Substitutions in a nanobody designed against a Nitrospinaceae SmpA/OmlA domain lipoprotein

An arginine on one strand of the target faced the nanobody with a positively charged tip and a long aliphatic stem, offering both polar and nonpolar contacts. The target was a lipoprotein SmpA/OmlA domain-containing protein from Nitrospinaceae, possibly represented by a single domain, and the binder was a 116-residue VHH. All structures and outcomes below are model predictions, and none was tested by experiment.

Target sequence: MTIKGFNIAGVLFLFFLSGCGTVGQNFDSSQVNSIQSNVTNQTEILDKFGPPYKEGIENGQVMWTYQFDQWNALGPAKSKDMVILFDEKNVVRAYRYTTSEPE

Starting nanobody: EVKLVESGGGLVQPGGSLRLSCAASGSVHTLQAMGWYRQTPGKQRDLVADITRGGNPRYGDSVKGRFTISRDNTKNTVYLQMNSLKPEDTAVYYCYGLDIFFVEYWGQGTQVTVSS

Folding the sequences together gives this model.
């Protein structure tokens, strides 16, 4: 009677060692420099980058977050995120772009 | 920490002009925008104008065409040229700054009074 001892699942442990994964959705970060605070509107942001990963409120104003994180087992994780604050007329009031890579 | 100091307020007749200045000090490299809000007693602060580090201005509807905002990045100073002043422009004018972490900074205010 050997039914119990055969399927010790080592396969689950190997998935943790692969080290490949993403969070969020990639967005075209080459267009970040085209954002002009006090000029670019929310529709233009949607056209450039697509829907945000998260929508929130900061200081009573609509805030959009774009996030893309990527892990790999052989090198440093890559991450980029952008936070956009809109005014009451849905125009970009301020934004911040952060990346793990230069430029 | 950013500190904002306003100057240039005062009493002026209707149709007159004033120029406000606001000098920023401290961690000024973190500021994305500077500008002005105003408040009358019993009301919320209303946008008058702001300007980004890149020079893009924004104006409140009631001041478009009469007020001009400008920024001197080498002096970390913003200026508000107020022309064709009306009694309804009477308020306390607060310098305002917004940093890259969306933290808001406020000056202590300067009184502008437009009256005969």
């Amino acid at each position: 009677m050997t039914i119990k001892g055969f399927n010790i699942a080592g396969v689950l442990f190997l998935f943790f060692l692969s080290g490949c994964g993403t969070v969020g959705q990639n967005f075209d970060s080459s267009q970040v420099n085209s954002i002009q605070s006090n000029v670019t509107n929310q529709t233009e942001i949607l056209d450039k980058f697509g829907p945000p990963y998260k929508e929130g409120i900061e200081n009573g104003q609509v805030m959009w977050t774009y996030q893309f994180d990527q892990w790999n087992a052989l090198g440093p994780a890559k991450s980029k995120d952008m936070v956009i604050l809109f005014d009451e007329k849905n125009v970009v009031r301020a934004y911040r772009y952060t990346t793990s890579e230069p430029e | 920490e950013v500190k904002l100091v306003e100057s240039g307020g005062g009493l002026v007749q209707p149709g007159g002009s004033l120029r406000l200045s606001c000098a920023a000090s401290g961690s000024v490299h973190t500021l994305q925008a500077m500008g002005w809000y105003r408040q009358t007693p019993g009301k919320q602060r209303d946008l008058v104008a702001d300007i980004t580090r890149g020079g893009n201005p924004r104006y409140g509807d009631s001041v478009k065409g009469r007020f001009t905002i400008s920024r001197d990045n080498t002096k970390n100073t913003v200026y508000l040229q107020m022309n064709s002043l009306k009694p309804e422009d009477t308020a306390v004018y607060y310098c305002y700054g917004l940093d890259i972490f969306f933290v808001e900074y406020w000056g202590q205010g300067t009184q502008v009074t437009v009256s005969s």

Residues were numbered sequentially along each chain, without an antibody numbering scheme. The arginine was target R93, which lay in a site formed by strands and neighbouring loops. Each round made a substitution in the nanobody and compared it with the baseline, the best design up to that point.

Round 1 introduced F102Y in CDR3. The phenylalanine had rested against target E58, M63, V83, L85, A94 and Y95, with a backbone hydrogen bond to target N59. The predicted verdict was greatly reduced binding. The variant could not be placed reliably on the target. Tyrosine differs only by a hydroxyl, which may have found neither room nor a hydrogen-bonding partner among these largely nonpolar side chains.

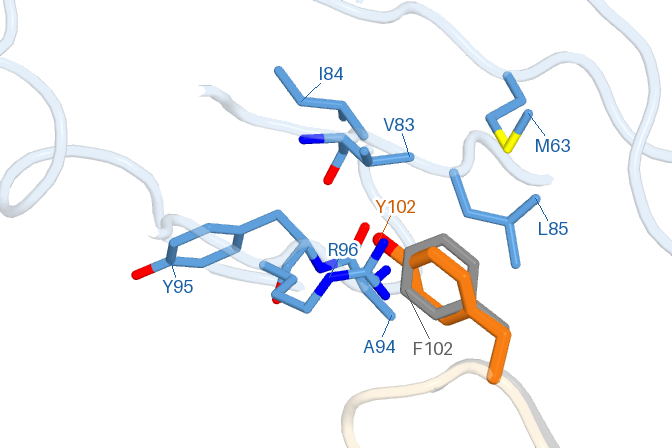
F102Y laid onto the earlier pose, with the old side chain gray, the new one orange and target residues, including M63, V83, L85 and Y95, blue. These views use one predicted model apiece and draw its polar contacts as dashes; the discussion ignores those that don't recur across predictions.

Round 2 made L98Q, also in CDR3, where the leucine had lain against target R93. The binder with L98Q was predicted to fall far short of the baseline, and no dependable binding mode emerged. Glutamine can accept a hydrogen bond from arginine, but that possibility apparently did not make up for the loss of a nonpolar surface.

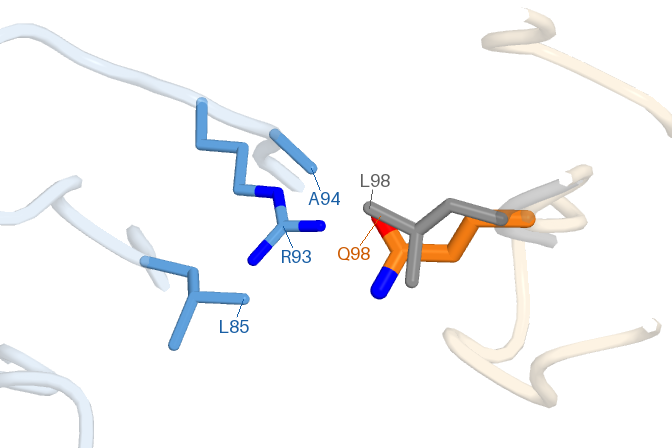
L98Q overlaid on the earlier pose, with target L85, R93 and A94.

Round 3 tested F102V, removing the ring from the patch around target M63, V83 and L85. This nanobody was expected to bind much more loosely than the baseline, and its placement was uncertain. Valine is hydrophobic but short, and probably could not reach across the surface that phenylalanine had covered.

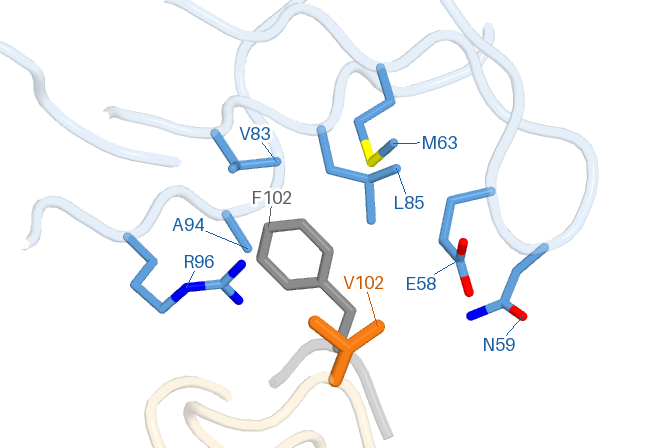
F102V superimposed on the earlier pose, near target M63, V83, L85 and A94.

Round 4 made R58L in CDR2. The binder's arginine had touched target N38 and formed a salt bridge with target D87, while lying near the like charge of target R93. The predicted verdict was essentially unchanged binding, and the baseline was retained. Leucine kept the contact with N38 and lost both charge interactions. Losing an attraction and a repulsion together may have left little net effect.

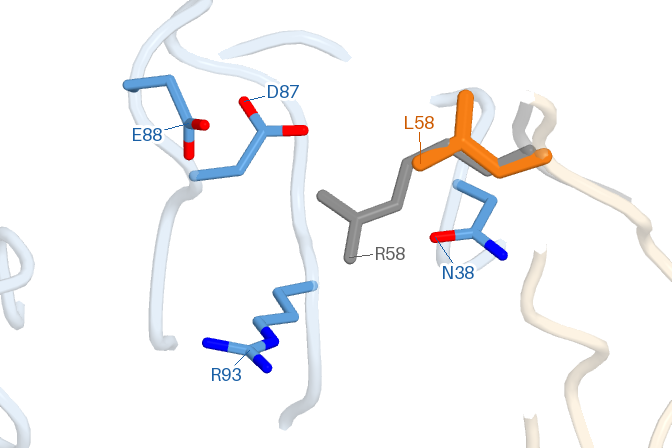
R58L with target N38, D87, E88 and R93.

Round 5 tested F102Q, replacing the ring that lay against target M63, V83, L85 and their neighbours. The binder with F102Q greatly underperformed the baseline in the prediction and yielded no trustworthy complex. Burying an amide on this patch would probably cost its hydrogen bonds to water without supplying the broad contact of a ring.

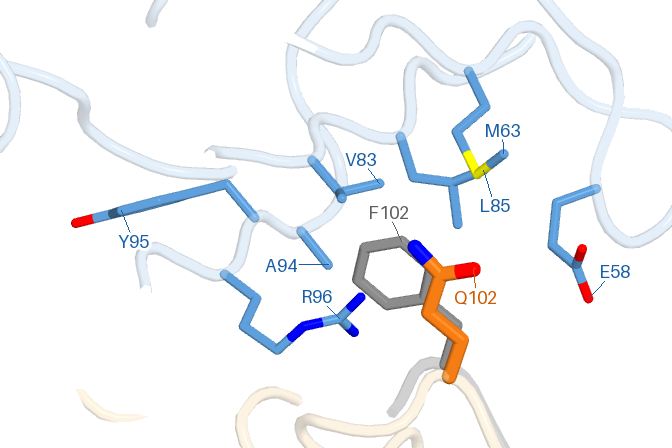
F102Q laid onto the earlier pose, with target M63, V83, L85 and Y95.

Round 6 introduced F102P at the same position, where phenylalanine had supplied both nonpolar packing and the backbone hydrogen bond to target N59. Modelled binding was far looser than that of the baseline, with no well-defined pose. Proline lacks the reach of phenylalanine, has no backbone NH and restricts the loop's conformation, any of which could have contributed.

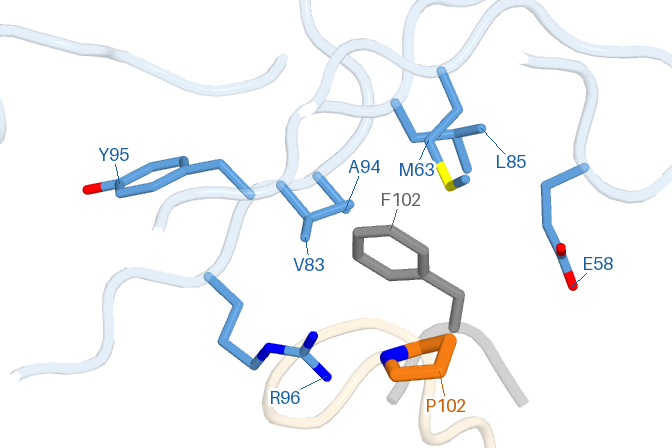
F102P with target E58, M63, V83, L85 and Y95.

Round 7 made F101W in CDR3, where the phenylalanine had only grazed target R96. The predicted verdict was improved binding, and F101W was carried forward as the new baseline. Tryptophan also made only marginal contact with R96, so the contacts did not explain the gain. An indole can interact favourably with arginine, but the model gave little evidence of that here.

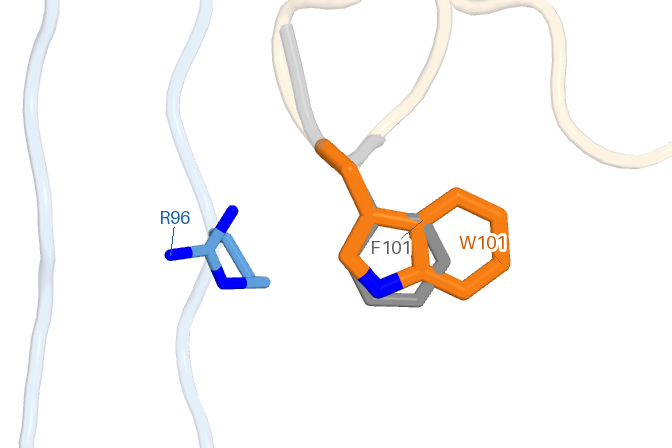
F101W beside target R96.

Round 8 tested L98Y, replacing the leucine that leaned on target R93. The binder with L98Y was computed to be far inferior to the baseline, and no credible complex was obtained. Although tyrosine often stacks with arginine, its long, rigid side chain may not have fitted the space occupied by leucine.

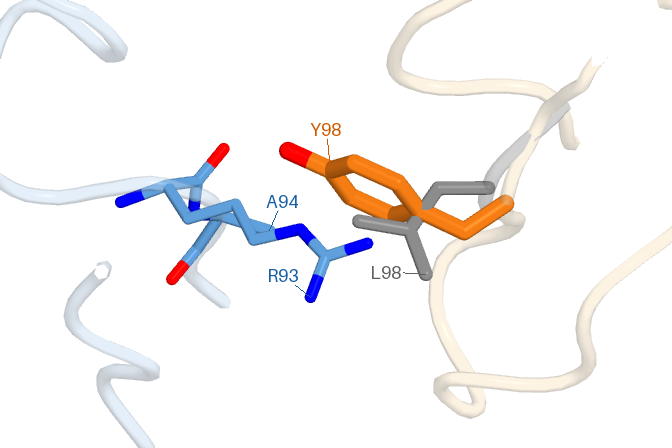
L98Y overlaid on the earlier pose, with target R93 and A94.

Round 9 made L98S at the same point of contact with target R93. This variant was predicted to bind much more loosely than the baseline and could not be positioned with confidence. Serine is small and polar, and would probably have left a gap where leucine had covered the arginine.

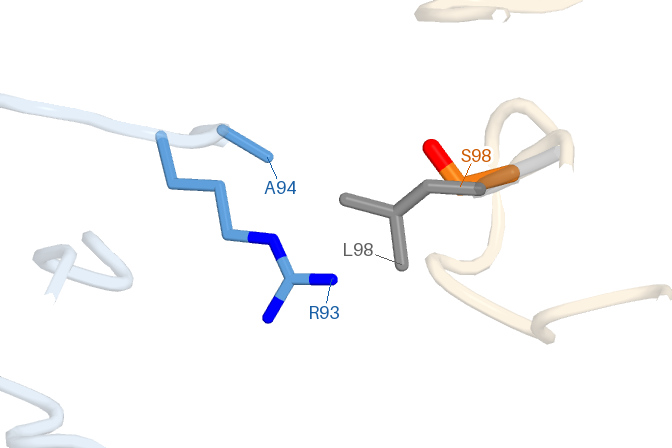
L98S superimposed on the earlier pose, with target R93 and A94.

Round 10 introduced L98I, exchanging the leucine against target R93 for its isomer. The predicted verdict was about the same binding, so leucine stayed. Isoleucine made light contacts with target N59, L85 and R93. Together with the glutamine, tyrosine and serine results, this suggested that the position needed an aliphatic side chain of about leucine's volume, with some freedom in its branching.

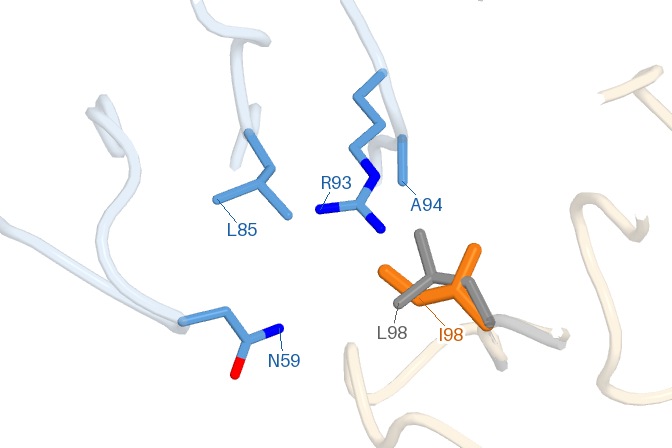
L98I with target N59, L85, R93 and A94.

Round 11 made Q32K in CDR1. The glutamine had brushed target A94 and Y95 in the baseline, and in the starting model it had formed a hydrogen bond to the Y95 backbone. The binder with Q32K was predicted to underperform the baseline by a wide margin, with no reliable pose. A neutral amide may have suited this stretch of backbone better than lysine, which also brought a positive charge toward a strand bearing target R93 and R96.

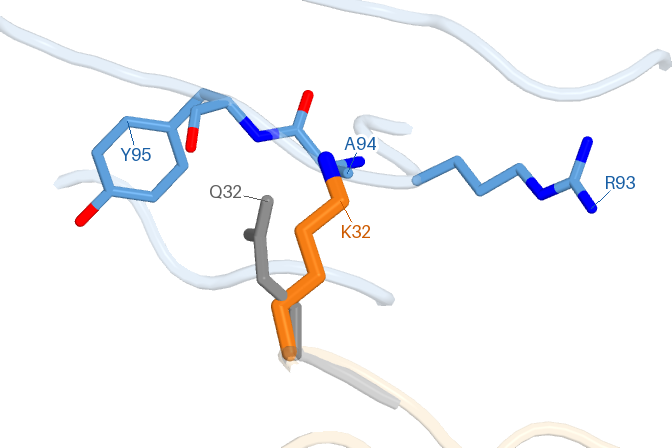
Q32K laid onto the earlier pose, with target R93, A94 and Y95.

Round 12 tested T52H in CDR2, where threonine had nestled against the target loop residues S37 and N38. Computed binding was much looser than that of the baseline, and the variant had no convincing placement. The larger imidazole may have crowded this loop, disturbing the hydrogen bonds that binder D50 and N56 made to it.

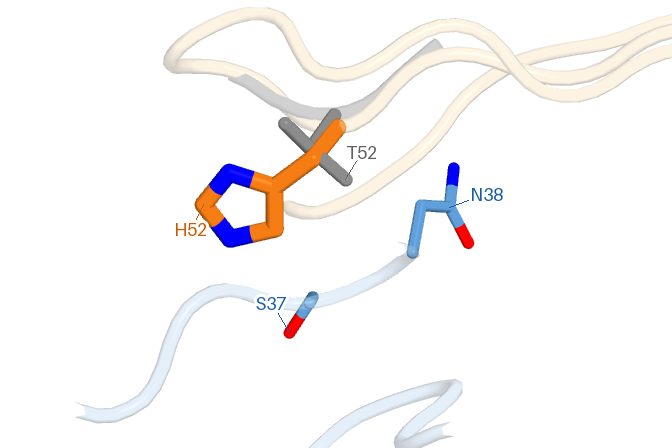
T52H overlaid on the earlier pose, with target S37 and N38.

Round 13 introduced F102R. In this baseline the phenylalanine touched target M63, V83, L85, A94 and Y95. The predicted verdict was sharply reduced binding, and no dependable complex was found. Target E58 offered a possible salt bridge nearby, but placing a charge on the nonpolar patch probably cost more than such a pairing could return.

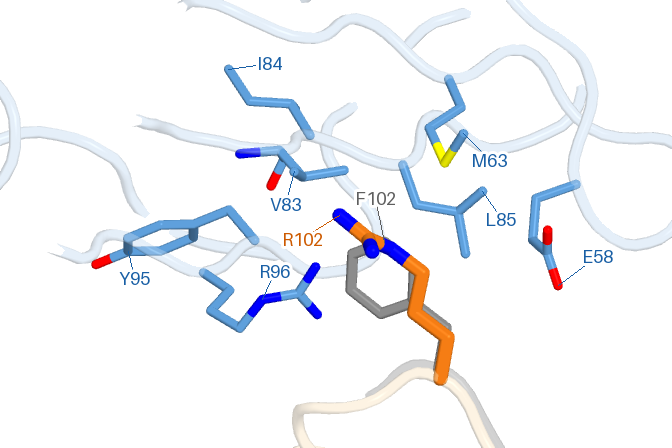
F102R superimposed on the earlier pose, with target E58, M63, V83 and L85.

Round 14 made I100N in CDR3. The isoleucine had engaged target R96 through a backbone hydrogen bond. The binder with I100N was predicted to outbind the baseline and replaced it, now carrying I100N + F101W. Asparagine preserved the backbone bond. Elsewhere, binder E104 came to rest against target N59, and binder K64 no longer lay near the like charge of target K89. The benefit may have been indirect, since asparagine tolerates solvent exposure and tight turns better than isoleucine and could have let the loop settle differently.

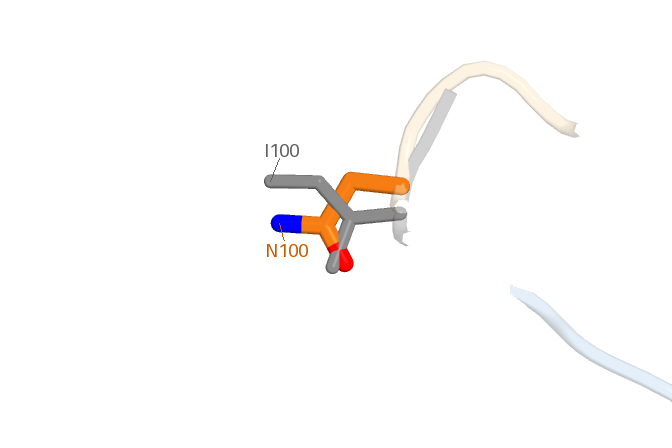
I100N, with no target residue close enough to be drawn.

Round 15 tested F102W, enlarging the ring that touched target E58, M63, V83, L85, A94 and Y95. This nanobody was expected to bind more loosely than the baseline, although the loss was smaller than for the earlier replacements at this position. Tryptophan kept the backbone hydrogen bond to target N59 and most of the packing, but lost M63 and gained target R96. A large hydrophobic ring thus seemed able to occupy the patch, though the indole probably sat less well.

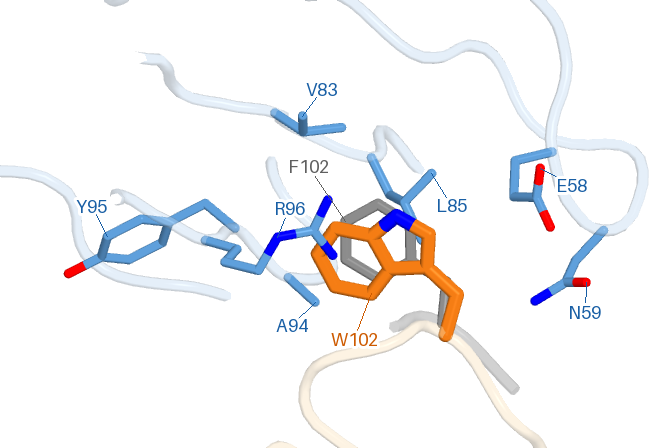
F102W with target E58, N59, V83, L85, Y95 and R96.

Round 16 made R58I, removing the binder arginine that touched target N38, paired with target D87 and lay near target R93. The predicted verdict was little change in binding, and arginine was kept. Isoleucine retained only the N38 contact, and the hydrogen bond from binder Y96 to target R93 also disappeared. As with leucine, the salt bridge appeared dispensable, perhaps because a repulsion was removed along with it.

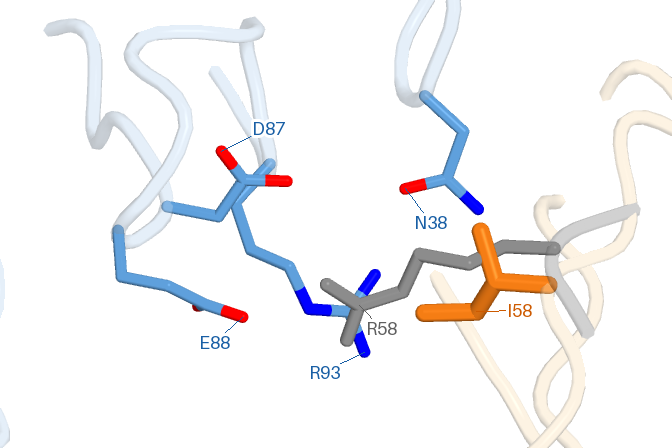
R58I with target N38, D87, E88 and R93.

Round 17 repeated F102Y, this time on the I100N + F101W baseline, in which phenylalanine still covered the patch around target M63, V83 and L85. The binder with F102Y was predicted to fall far below the baseline and again lacked a reliable pose. The changes at the preceding positions had apparently done nothing to accommodate the hydroxyl.

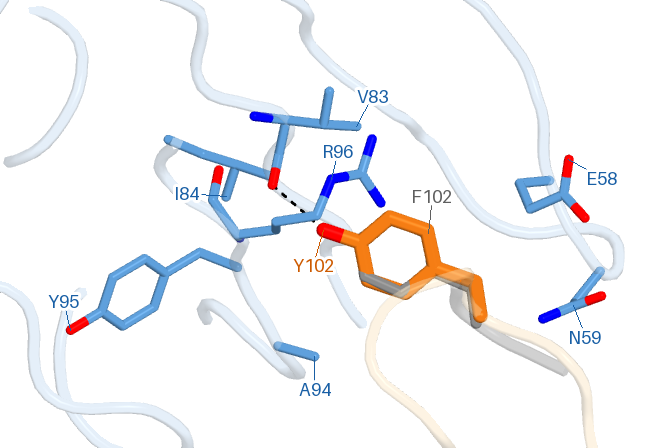
F102Y with target E58, N59, V83, A94 and Y95.

Round 18 introduced Y96Q at the base of CDR3, where the binder's tyrosine had both touched target R93 and formed a hydrogen bond with it. The variant was predicted to bind more tightly and became the baseline. Glutamine kept the hydrogen bond without the ring's packing, while binder R58 gained a salt bridge with target E88 and a contact with R93. A slimmer, more flexible hydrogen-bond acceptor may have allowed the side chains around R93 to fit together better.

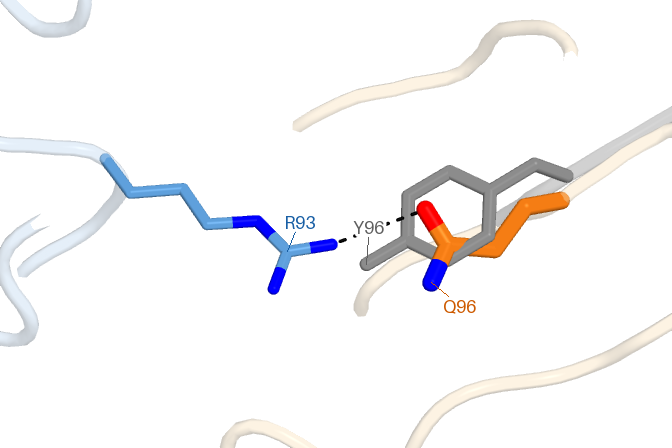
Y96Q beside target R93.

The best design overall carried Y96Q + I100N + F101W. It was predicted to bind far better than the starting nanobody, although its interface was modelled with only moderate confidence. Binder K64 again lay near target K89 in this model, so the separation seen in round 14 did not persist.

Final nanobody: EVKLVESGGGLVQPGGSLRLSCAASGSVHTLQAMGWYRQTPGKQRDLVADITRGGNPRYGDSVKGRFTISRDNTKNTVYLQMNSLKPEDTAVYYCQGLDNWFVEYWGQGTQVTVSS

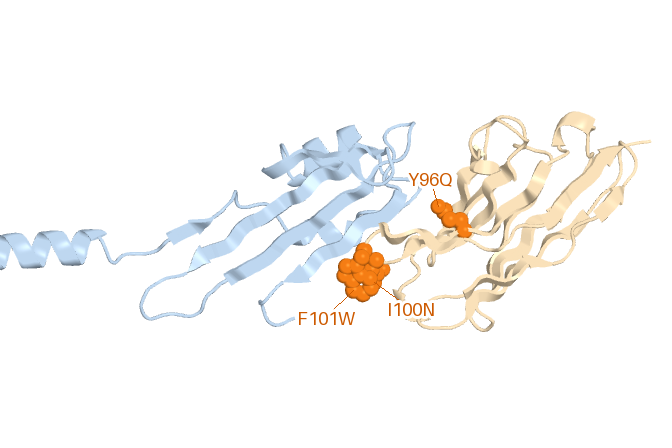
The final complex, with the target pale blue, the binder pale orange and side chains that differ from the start shown as orange spheres.

The predictions favoured, above all, phenylalanine at binder position 102, covering the target patch around M63, V83, L85, A94 and Y95. Tryptophan was a poorer substitute, and the small, polar and charged replacements, tyrosine included, were strongly disfavoured. Target R93 was best served by leucine or isoleucine at binder position 98, with glutamine preferred to tyrosine as its hydrogen-bond partner at binder position 96. Binder Y37 and E104 added a hydrogen bond and a salt bridge to R93, but neither was varied.

Around this core, the predictions favoured the compact threonine at binder position 52, against target S37 and N38, and the neutral glutamine at binder position 32, beside the target Y95 backbone. Histidine and lysine, respectively, were substitutions to avoid there. Binder position 58 accepted arginine, leucine or isoleucine, although this was examined only before its salt bridge with target E88 appeared. Near target R96, asparagine at binder position 100 and tryptophan at 101 were preferred, despite making little side-chain contact. Overall, the models favoured preserving the closely fitted nonpolar contacts at binder positions 98 and 102 while refining the CDR3 residues around them.